# Side-chain replacements in a minibinder for a DUF3768 protein

The target was a DUF3768 domain-containing protein from Alphaproteobacteria: MTNYKEQNTNILQSQIIVALNDRLRKYGVGGRIVMTQGIAALQQSVIHDIVQAIRSFNSFTEENDPHAEHDFGFVQIGQHSVFWKIDYYDESLSMHSPDKADPNVTVRVMTIMLADEY

The starting design was a 64-residue minibinder: MLDIKVERDGDIISTEIYDEDTGDLYDIYYFEDTKQASLWYTNPNGDTYFYLFKDGKLLSVTKL

Backbone model:
């Protein structure tokens, strides 16, 4: 009995987290997008290709996305190996978010970085 | 000449405008549920500028 209610609550919360993460990754809304110095130093056409590859990324697997939250991924653009990752902070940016499924108390930040900067 | 594509996916309206004469690309997204919008402008050199809006107000501009 309680297992069914708990399972449904977990599924809904996970769906909310995925939707918020996907909107940030695909469209840039609901958070901040930042680049490391290594990414920012690349040629602009390469940065564009990296960003477009991240926005269109859909290669989530149980191995690379075990919690099914769509909060991390890898793209290869030419010779550049790139990670992207979404982190969740409280409103003061000093601690982890108290509830990453609640955008009213969460600052989402997607960081784009070279693989050797991770 | 402008190449224009408009799509709706639920609450998300997407508009892509590509100017074949100048090489400028505009990707515009509007979210009916949250009243947010984003604009991704890419010039022919690949420079991308990212604009965020909420309730019709510009919140930020970021060079990517």
């Amino acid at each position: 009995m309680t297992n069914y209610k708990e399972q449904n609550t977990n599924i809904l919360q996970s769906q909310i987290i995925v939707a918020l993460n996907d909107r940030l990754r695909k469209y840039g809304v609901g958070g901040r997008i930042v680049m490391t110095q290594g990414i920012a130093a690349l040629q602009q056409s390469v940065i564009h290709d990296i960003v477009q590859a991240i926005r269109s990324f859909n290669s989530f697997t149980e191995e690379n996305d075990p919690h099914a939250e769509h909060d991390f991924g890898f793209v290869q653009i030419g010779q550049h190996s790139v990670f992207w990752k979404i982190d969740y902070y409280d409103e003061s940016l000093s601690m982890h978010s108290p509830d990453k499924a609640d955008p009213n108390v969460t600052v989402r930040v997607m960081t784009i970085m070279l693989a050797d900067e991770y | 000449m402008l190449d224009i594509k408009v799509e709706r996916d639920g609450d998300i309206i997407s508009t892509e405008i590509y100017d074949e004469d100048t090489g400028d690309l505009y990707d515009i997204y509007y979210f009916e549920d949250t009243k947010q919008a984003s604009l991704w402008y890419t010039n022919p050199n690949g420079d991308t500028y990212f604009y965020l809006f909420k309730d019709g107000k510009l919140l930020s501009v970021t060079k990517l």

The site on the target included helical residues R23 and Y27, a glycine-rich loop from G28 to G31, strand residues I33 and M35, and a helical stretch from Q44 to R55. The binder met this surface mostly with side chains projecting from its strands. All structures and binding effects described here were computed, and none was measured.

## Variant 1: L52->Q

The predicted interface with L52->Q was far better than that of the starting design. On binder strand 5, leucine had rested against target V29. Glutamine instead hydrogen-bonded to the backbone of target G28 and G31. Binder F50 also picked up target I33, and binder L64 reached target V51.

Glycines leave a loop's backbone accessible, which probably made an amide a better partner here than a hydrocarbon. Q52 was carried forward.

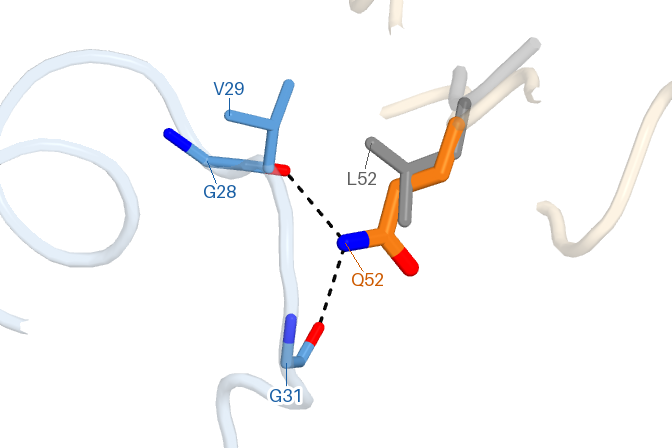
L52->Q beside target G28, V29 and G31, with the old side chain gray, the new one orange and target residues blue. In every panel, a dashed line is a polar contact in that particular model; the text goes by what most predictions agree on, which may be fewer bonds.

## Variant 2: F31->I

F31->I was expected to weaken the complex greatly relative to the best design so far. From binder strand 3, phenylalanine had lain against target R23, Y27 and V29, whereas isoleucine missed Y27. The salt bridge to target R23 also moved from binder D33 to D11, among other shifts.

Isoleucine is hydrophobic too, so the likely problem was its shorter reach and lack of a flat ring. F31 stayed.

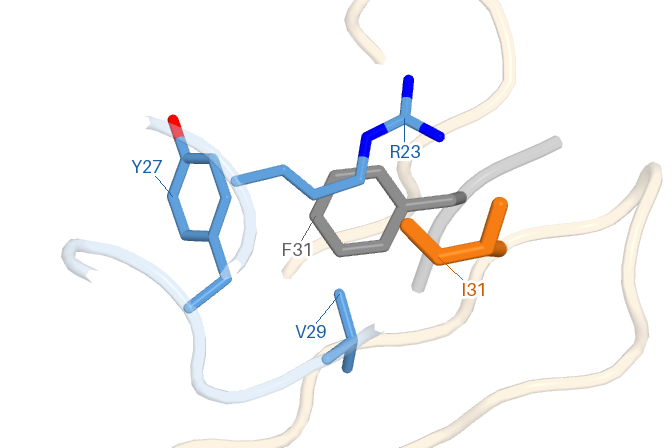
F31->I with target R23, Y27 and V29.

## Variant 3: Y29->Q

Set against the best design so far, Y29->Q was computed to be far worse. The tyrosine on binder strand 3 had packed against target Y27 and R55 and hydrogen-bonded to the latter. Glutamine kept the hydrogen bond and the Y27 contact but lost the packing against R55.

A new salt bridge from binder D27 to that arginine did not compensate, suggesting that the ring's broad surface mattered. Y29 was retained.

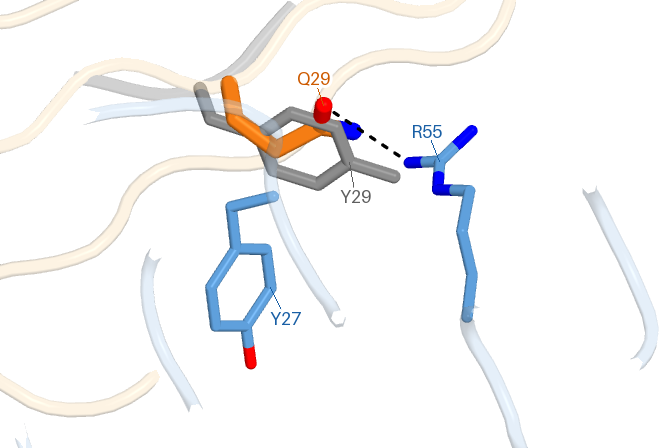
Y29->Q with target Y27 and R55.

## Variant 4: G46->Y

With G46->Y, predicted affinity rose above that of the best design so far. The glycine on binder strand 5 had only grazed target Q44 and H48, while tyrosine settled against Q44, S45 and H48. Elsewhere, binder W40 traded target G28 for V51, and binder T42 lost target H48.

The gain plausibly came from putting a side chain over helix surface that glycine could not cover. Y46 was carried forward.

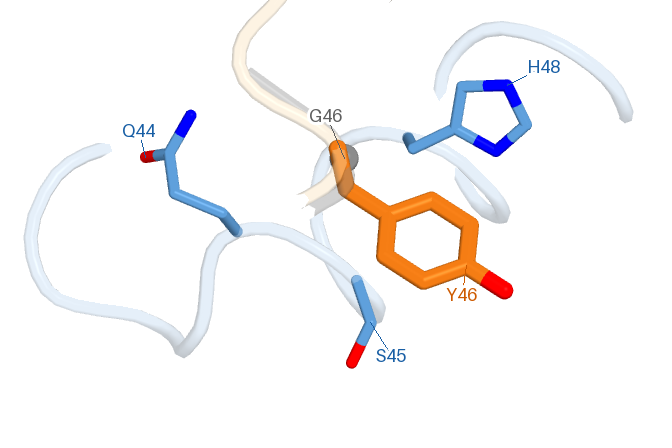
G46->Y with target Q44, S45 and H48.

## Variant 5: Y46->F and F50->L

Together, Y46->F and F50->L were predicted to increase affinity over the best design so far. Both positions lay on binder strand 5. F46 kept the packing against target Q44, S45 and H48 and added a hydrogen bond from its own backbone to Q44. L50 held on to target I33 but gave up G28, which binder W40 regained. Binder L64 also reached target I33.

The smaller leucine may have let its neighbors settle, but this comparison alone could not divide the credit. Both replacements were kept, alongside Q52.

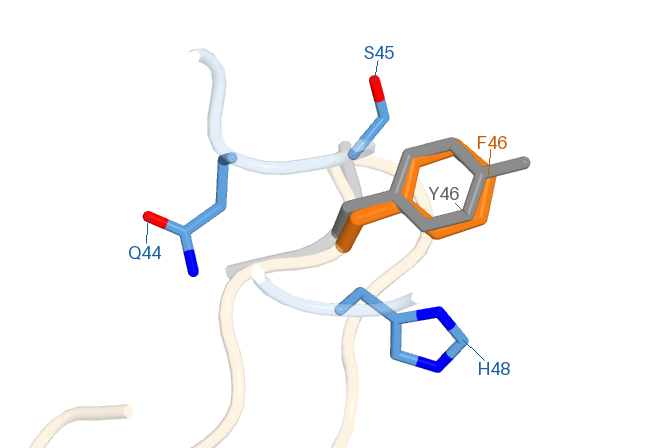
Y46->F with target Q44, S45 and H48.

## Variant 6: N45->R

The modelled interface with N45->R was about as good as that of the best design so far. In this binder loop, asparagine and arginine alike merely brushed target Q44. The added length and positive charge apparently found no partner, and N45 stayed.

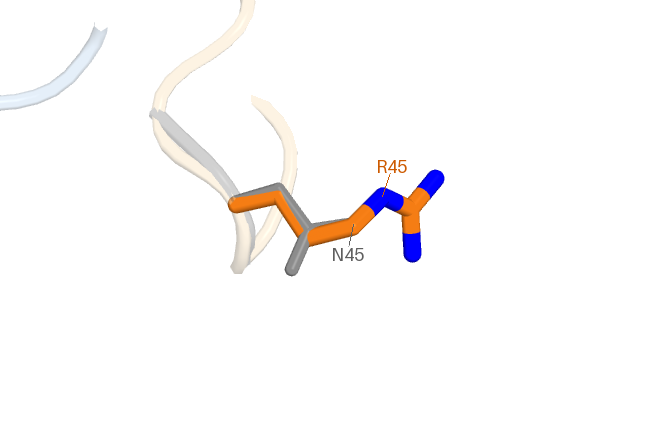
N45->R, with no target residue close enough to be drawn.

## Variant 7: K63->M

K63->M was expected to leave the complex about as strong as with the best design so far. Lysine on binder strand 6 had hydrogen-bonded to target Q44, while methionine only skimmed target M35 and Q44. The backbone bond from binder F46 to target Q44 also disappeared.

Those bonds may have been worth little, as often happens where water competes for the same groups. K63 remained.

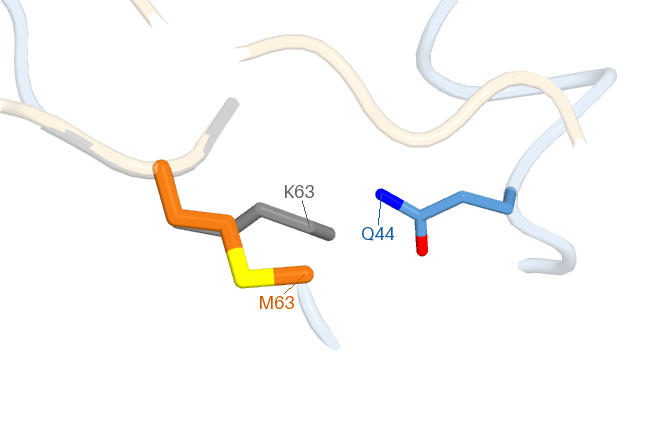
K63->M with target Q44.

## Variant 8: F46->Q

Compared with the best design so far, F46->Q came out roughly equivalent in the prediction. Glutamine kept the backbone bond to target Q44 and the packing against S45 and H48. It stopped packing against Q44 but added a hydrogen bond to H48.

A polar side chain with enough reach could apparently stand in for the ring. With no clear gain, the binder kept F46.

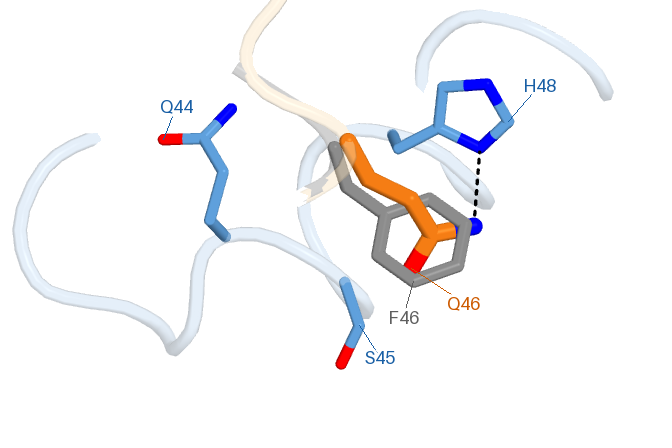
F46->Q with target Q44, S45 and H48.

## Variant 9: I12->M

With I12->M, computed affinity stayed near that of the best design so far. On binder strand 2, both isoleucine and methionine leaned on target Y27. A branched or a flexible nonpolar side chain seemed to serve that ring equally well, and I12 was left in place.

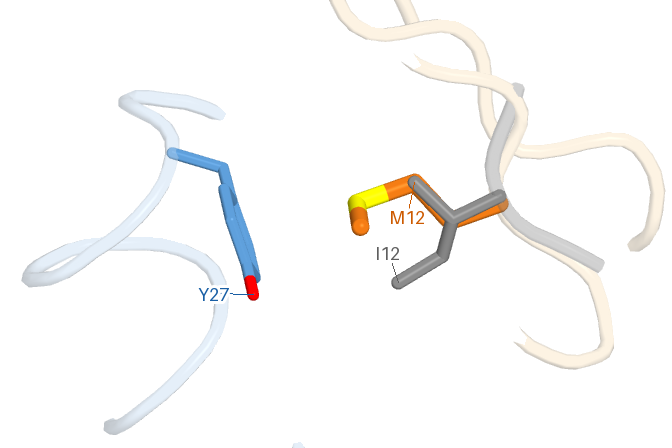
I12->M with target Y27.

## Variant 10: F46->H

After F46->H, affinity was predicted to hold at about the level of the best design so far. Histidine reproduced phenylalanine's packing against target Q44, S45 and H48, along with the backbone bond to Q44. Its smaller, more polar ring presumably covered enough of the same patch. The replacement was not carried forward.

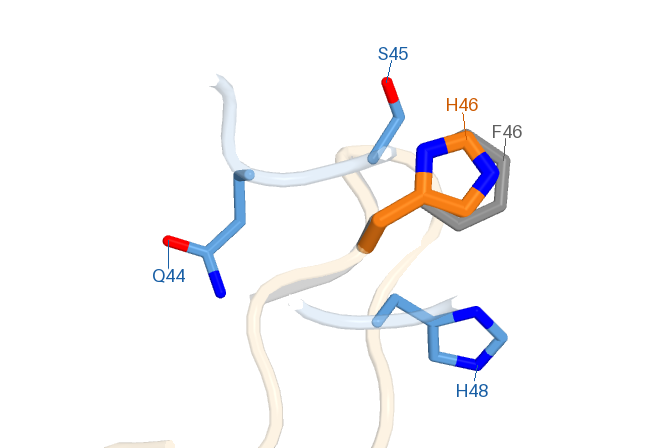
F46->H with target Q44, S45 and H48.

## Variant 11: Q36->E and F46->Y

Q36->E with F46->Y gave a predicted interface about equal to that of the best design so far. On binder strand 4, glutamate kept glutamine's contact with target V29 and added a hydrogen bond to the backbone of target G30. Binder Y46 covered the same target residues as F46 but lacked the backbone bond to Q44. Binder L64 gained target V51.

The two replacements could have been individually neutral or could have offset each other. Neither was kept.

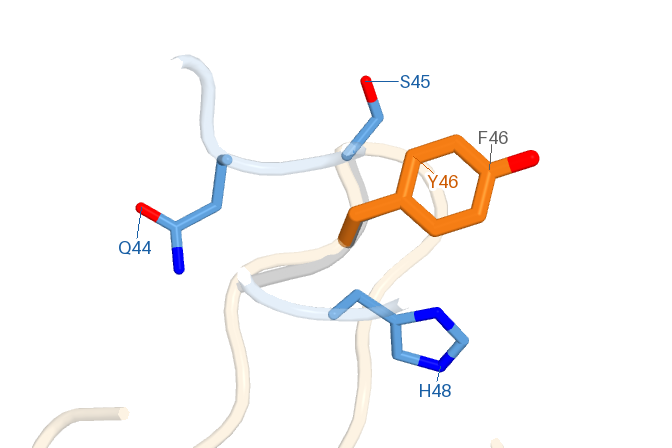
F46->Y with target Q44, S45 and H48.

## Variant 12: L50->M

L50->M was expected to make little difference to the complex relative to the best design so far. Methionine preserved leucine's contact with target I33 and also reached G28. Either aliphatic side chain appeared adequate beside the nonpolar I33, and the extra contact brought no evident benefit. The binder retained L50.

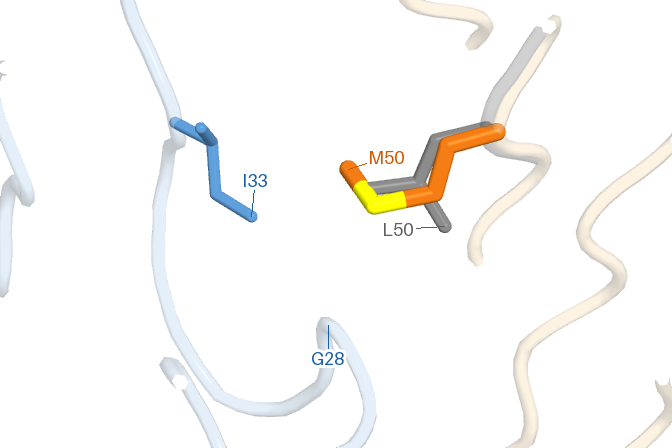
L50->M with target G28 and I33.

## Variant 13: F31->P

Against the best design so far, F31->P was modelled as far worse. Proline touched target V29 but lost phenylalanine's packing against R23 and Y27. A new hydrogen bond from binder D9 to target Y27, and packing of binder Y29 against target R55, did not make up for it.

Besides having little reach, proline lacks a backbone NH and may have disturbed the strand. F31 stayed.

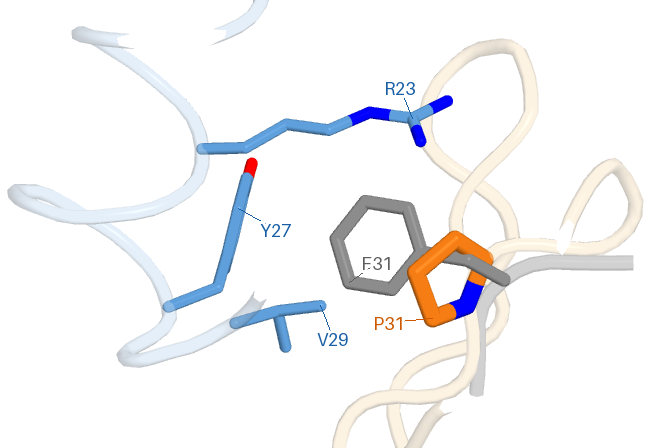
F31->P with target R23, Y27 and V29.

## Variant 14: L64->V

With L64->V, predicted affinity remained close to that of the best design so far. The binder's terminal leucine had packed against target I33 and M35 and bonded through its backbone to target Q44. Valine made only glancing contact with target I33, M35, I47 and V51, and binder K63 lost its bond to target Q44.

The contacts did not explain why these losses cost so little. L64 was kept.

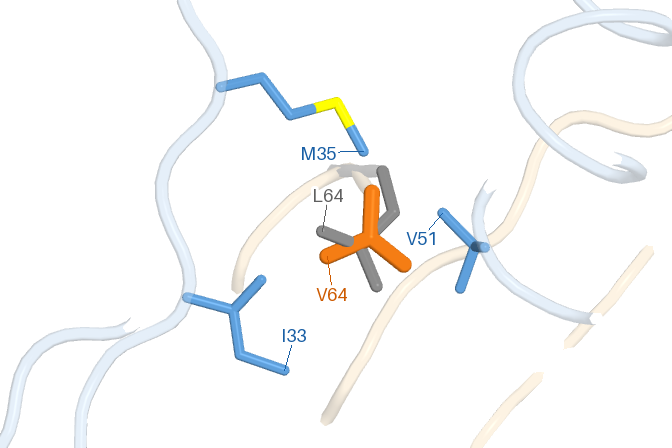
L64->V with target I33, M35 and V51.

## Variant 15: F31->D

F31->D was predicted to lower affinity relative to the best design so far. Aspartate formed a salt bridge with target R23 in place of the ring's packing against R23, Y27 and V29. Binder D9 gained a salt bridge to target K26 and a hydrogen bond to Y27, while binder D11 also paired with target R23.

These polar contacts may explain why the loss was milder than with isoleucine or proline, though they did not replace the ring. F31 was retained.

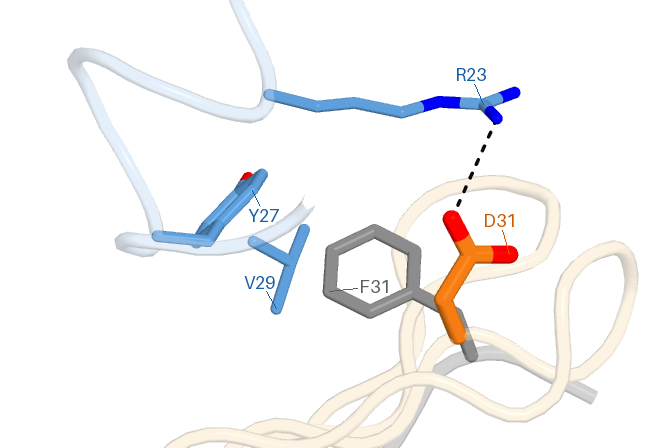
F31->D with target R23, Y27 and V29.

## Variant 16: F46->Y

The computed interface with F46->Y alone was about level with that of the best design so far. Tyrosine packed against target Q44, S45 and H48 as phenylalanine had, without the backbone bond to Q44. The binder kept F46.

Since the two rings were interchangeable with binder L50 present, the gain in variant 5 probably came mainly from F50->L.

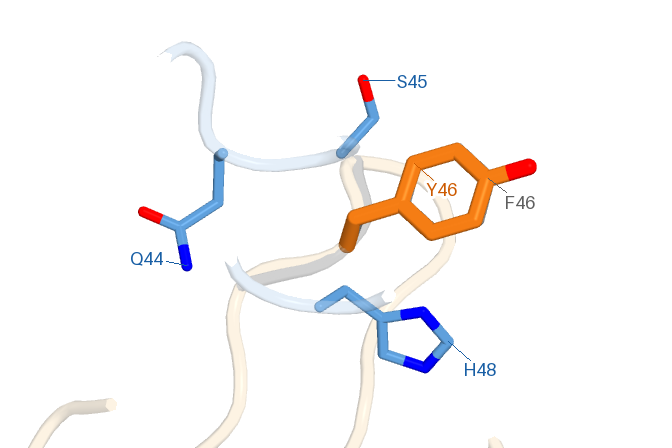
F46->Y with target Q44, S45 and H48.

## Variant 17: K63->R

K63->R was expected to leave the strength of the complex essentially unchanged from the best design so far. Arginine preserved the charge but lost lysine's hydrogen bond to target Q44, scarcely reaching that residue. Binder F46 lost its backbone bond to it too. As with methionine, these bonds appeared dispensable, and K63 stayed.

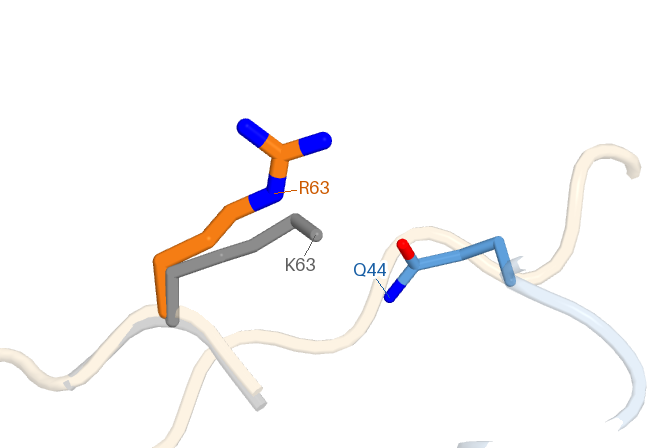
K63->R with target Q44.

## Variant 18: Q36->W

Beside the best design so far, Q36->W was computed to be about equivalent. Tryptophan kept glutamine's contact with target V29 and extended onto G30. There seemed to be room for a large ring at this position but little reward for it, so the binder kept Q36.

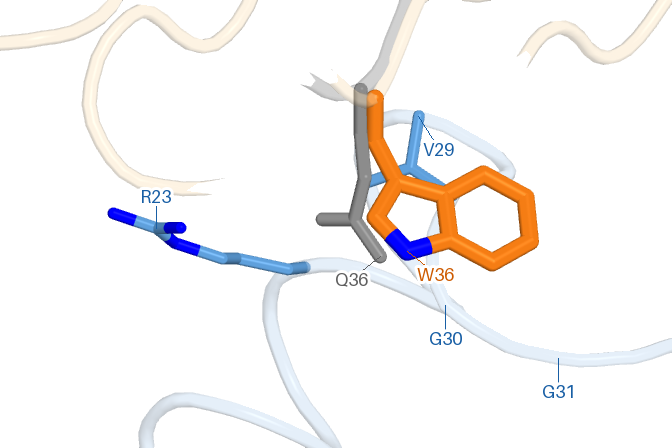
Q36->W with target R23, V29, G30 and G31.

## The final design: G46->F, F50->L and L52->Q

The best design overall was variant 5, whose interface was confidently predicted and ranked far above that of the start.

Its sequence was: MLDIKVERDGDIISTEIYDEDTGDLYDIYYFEDTKQASLWYTNPNFDTYLYQFKDGKLLSVTKL

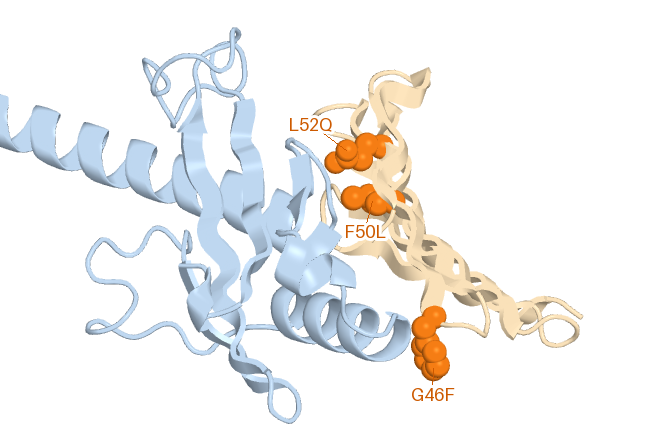
The whole final complex, with the target pale blue, the binder pale orange and the side chains that differ from the start as orange spheres.

## What this target wants from a binder

The predictions favored aromatic rings at binder positions 29 and 31, set against target R23, Y27, V29 and R55. They disfavored every replacement tried there, even those that brought new salt bridges. At binder position 52, they strongly preferred glutamine, which bonded to the backbone of the target's glycine-rich loop, over leucine.

At binder position 46, they favored a side chain able to cover the target helix around S45 and H48, with phenylalanine, tyrosine, histidine and glutamine performing similarly. At position 50, leucine or methionine suited target I33, probably better than phenylalanine. Binder W40 spanned the site, S38 bonded to the backbone of target Y27, and binder D33 paired with target R23, but none was replaced, so their importance remained untested.

Binder positions 12, 36, 45, 63 and 64 tolerated the replacements tried without clear benefit. On these predictions, the things to avoid were losing the ring at 29 or 31, leaving glycine at 46, and giving up the hydrogen-bonding side chain at 52.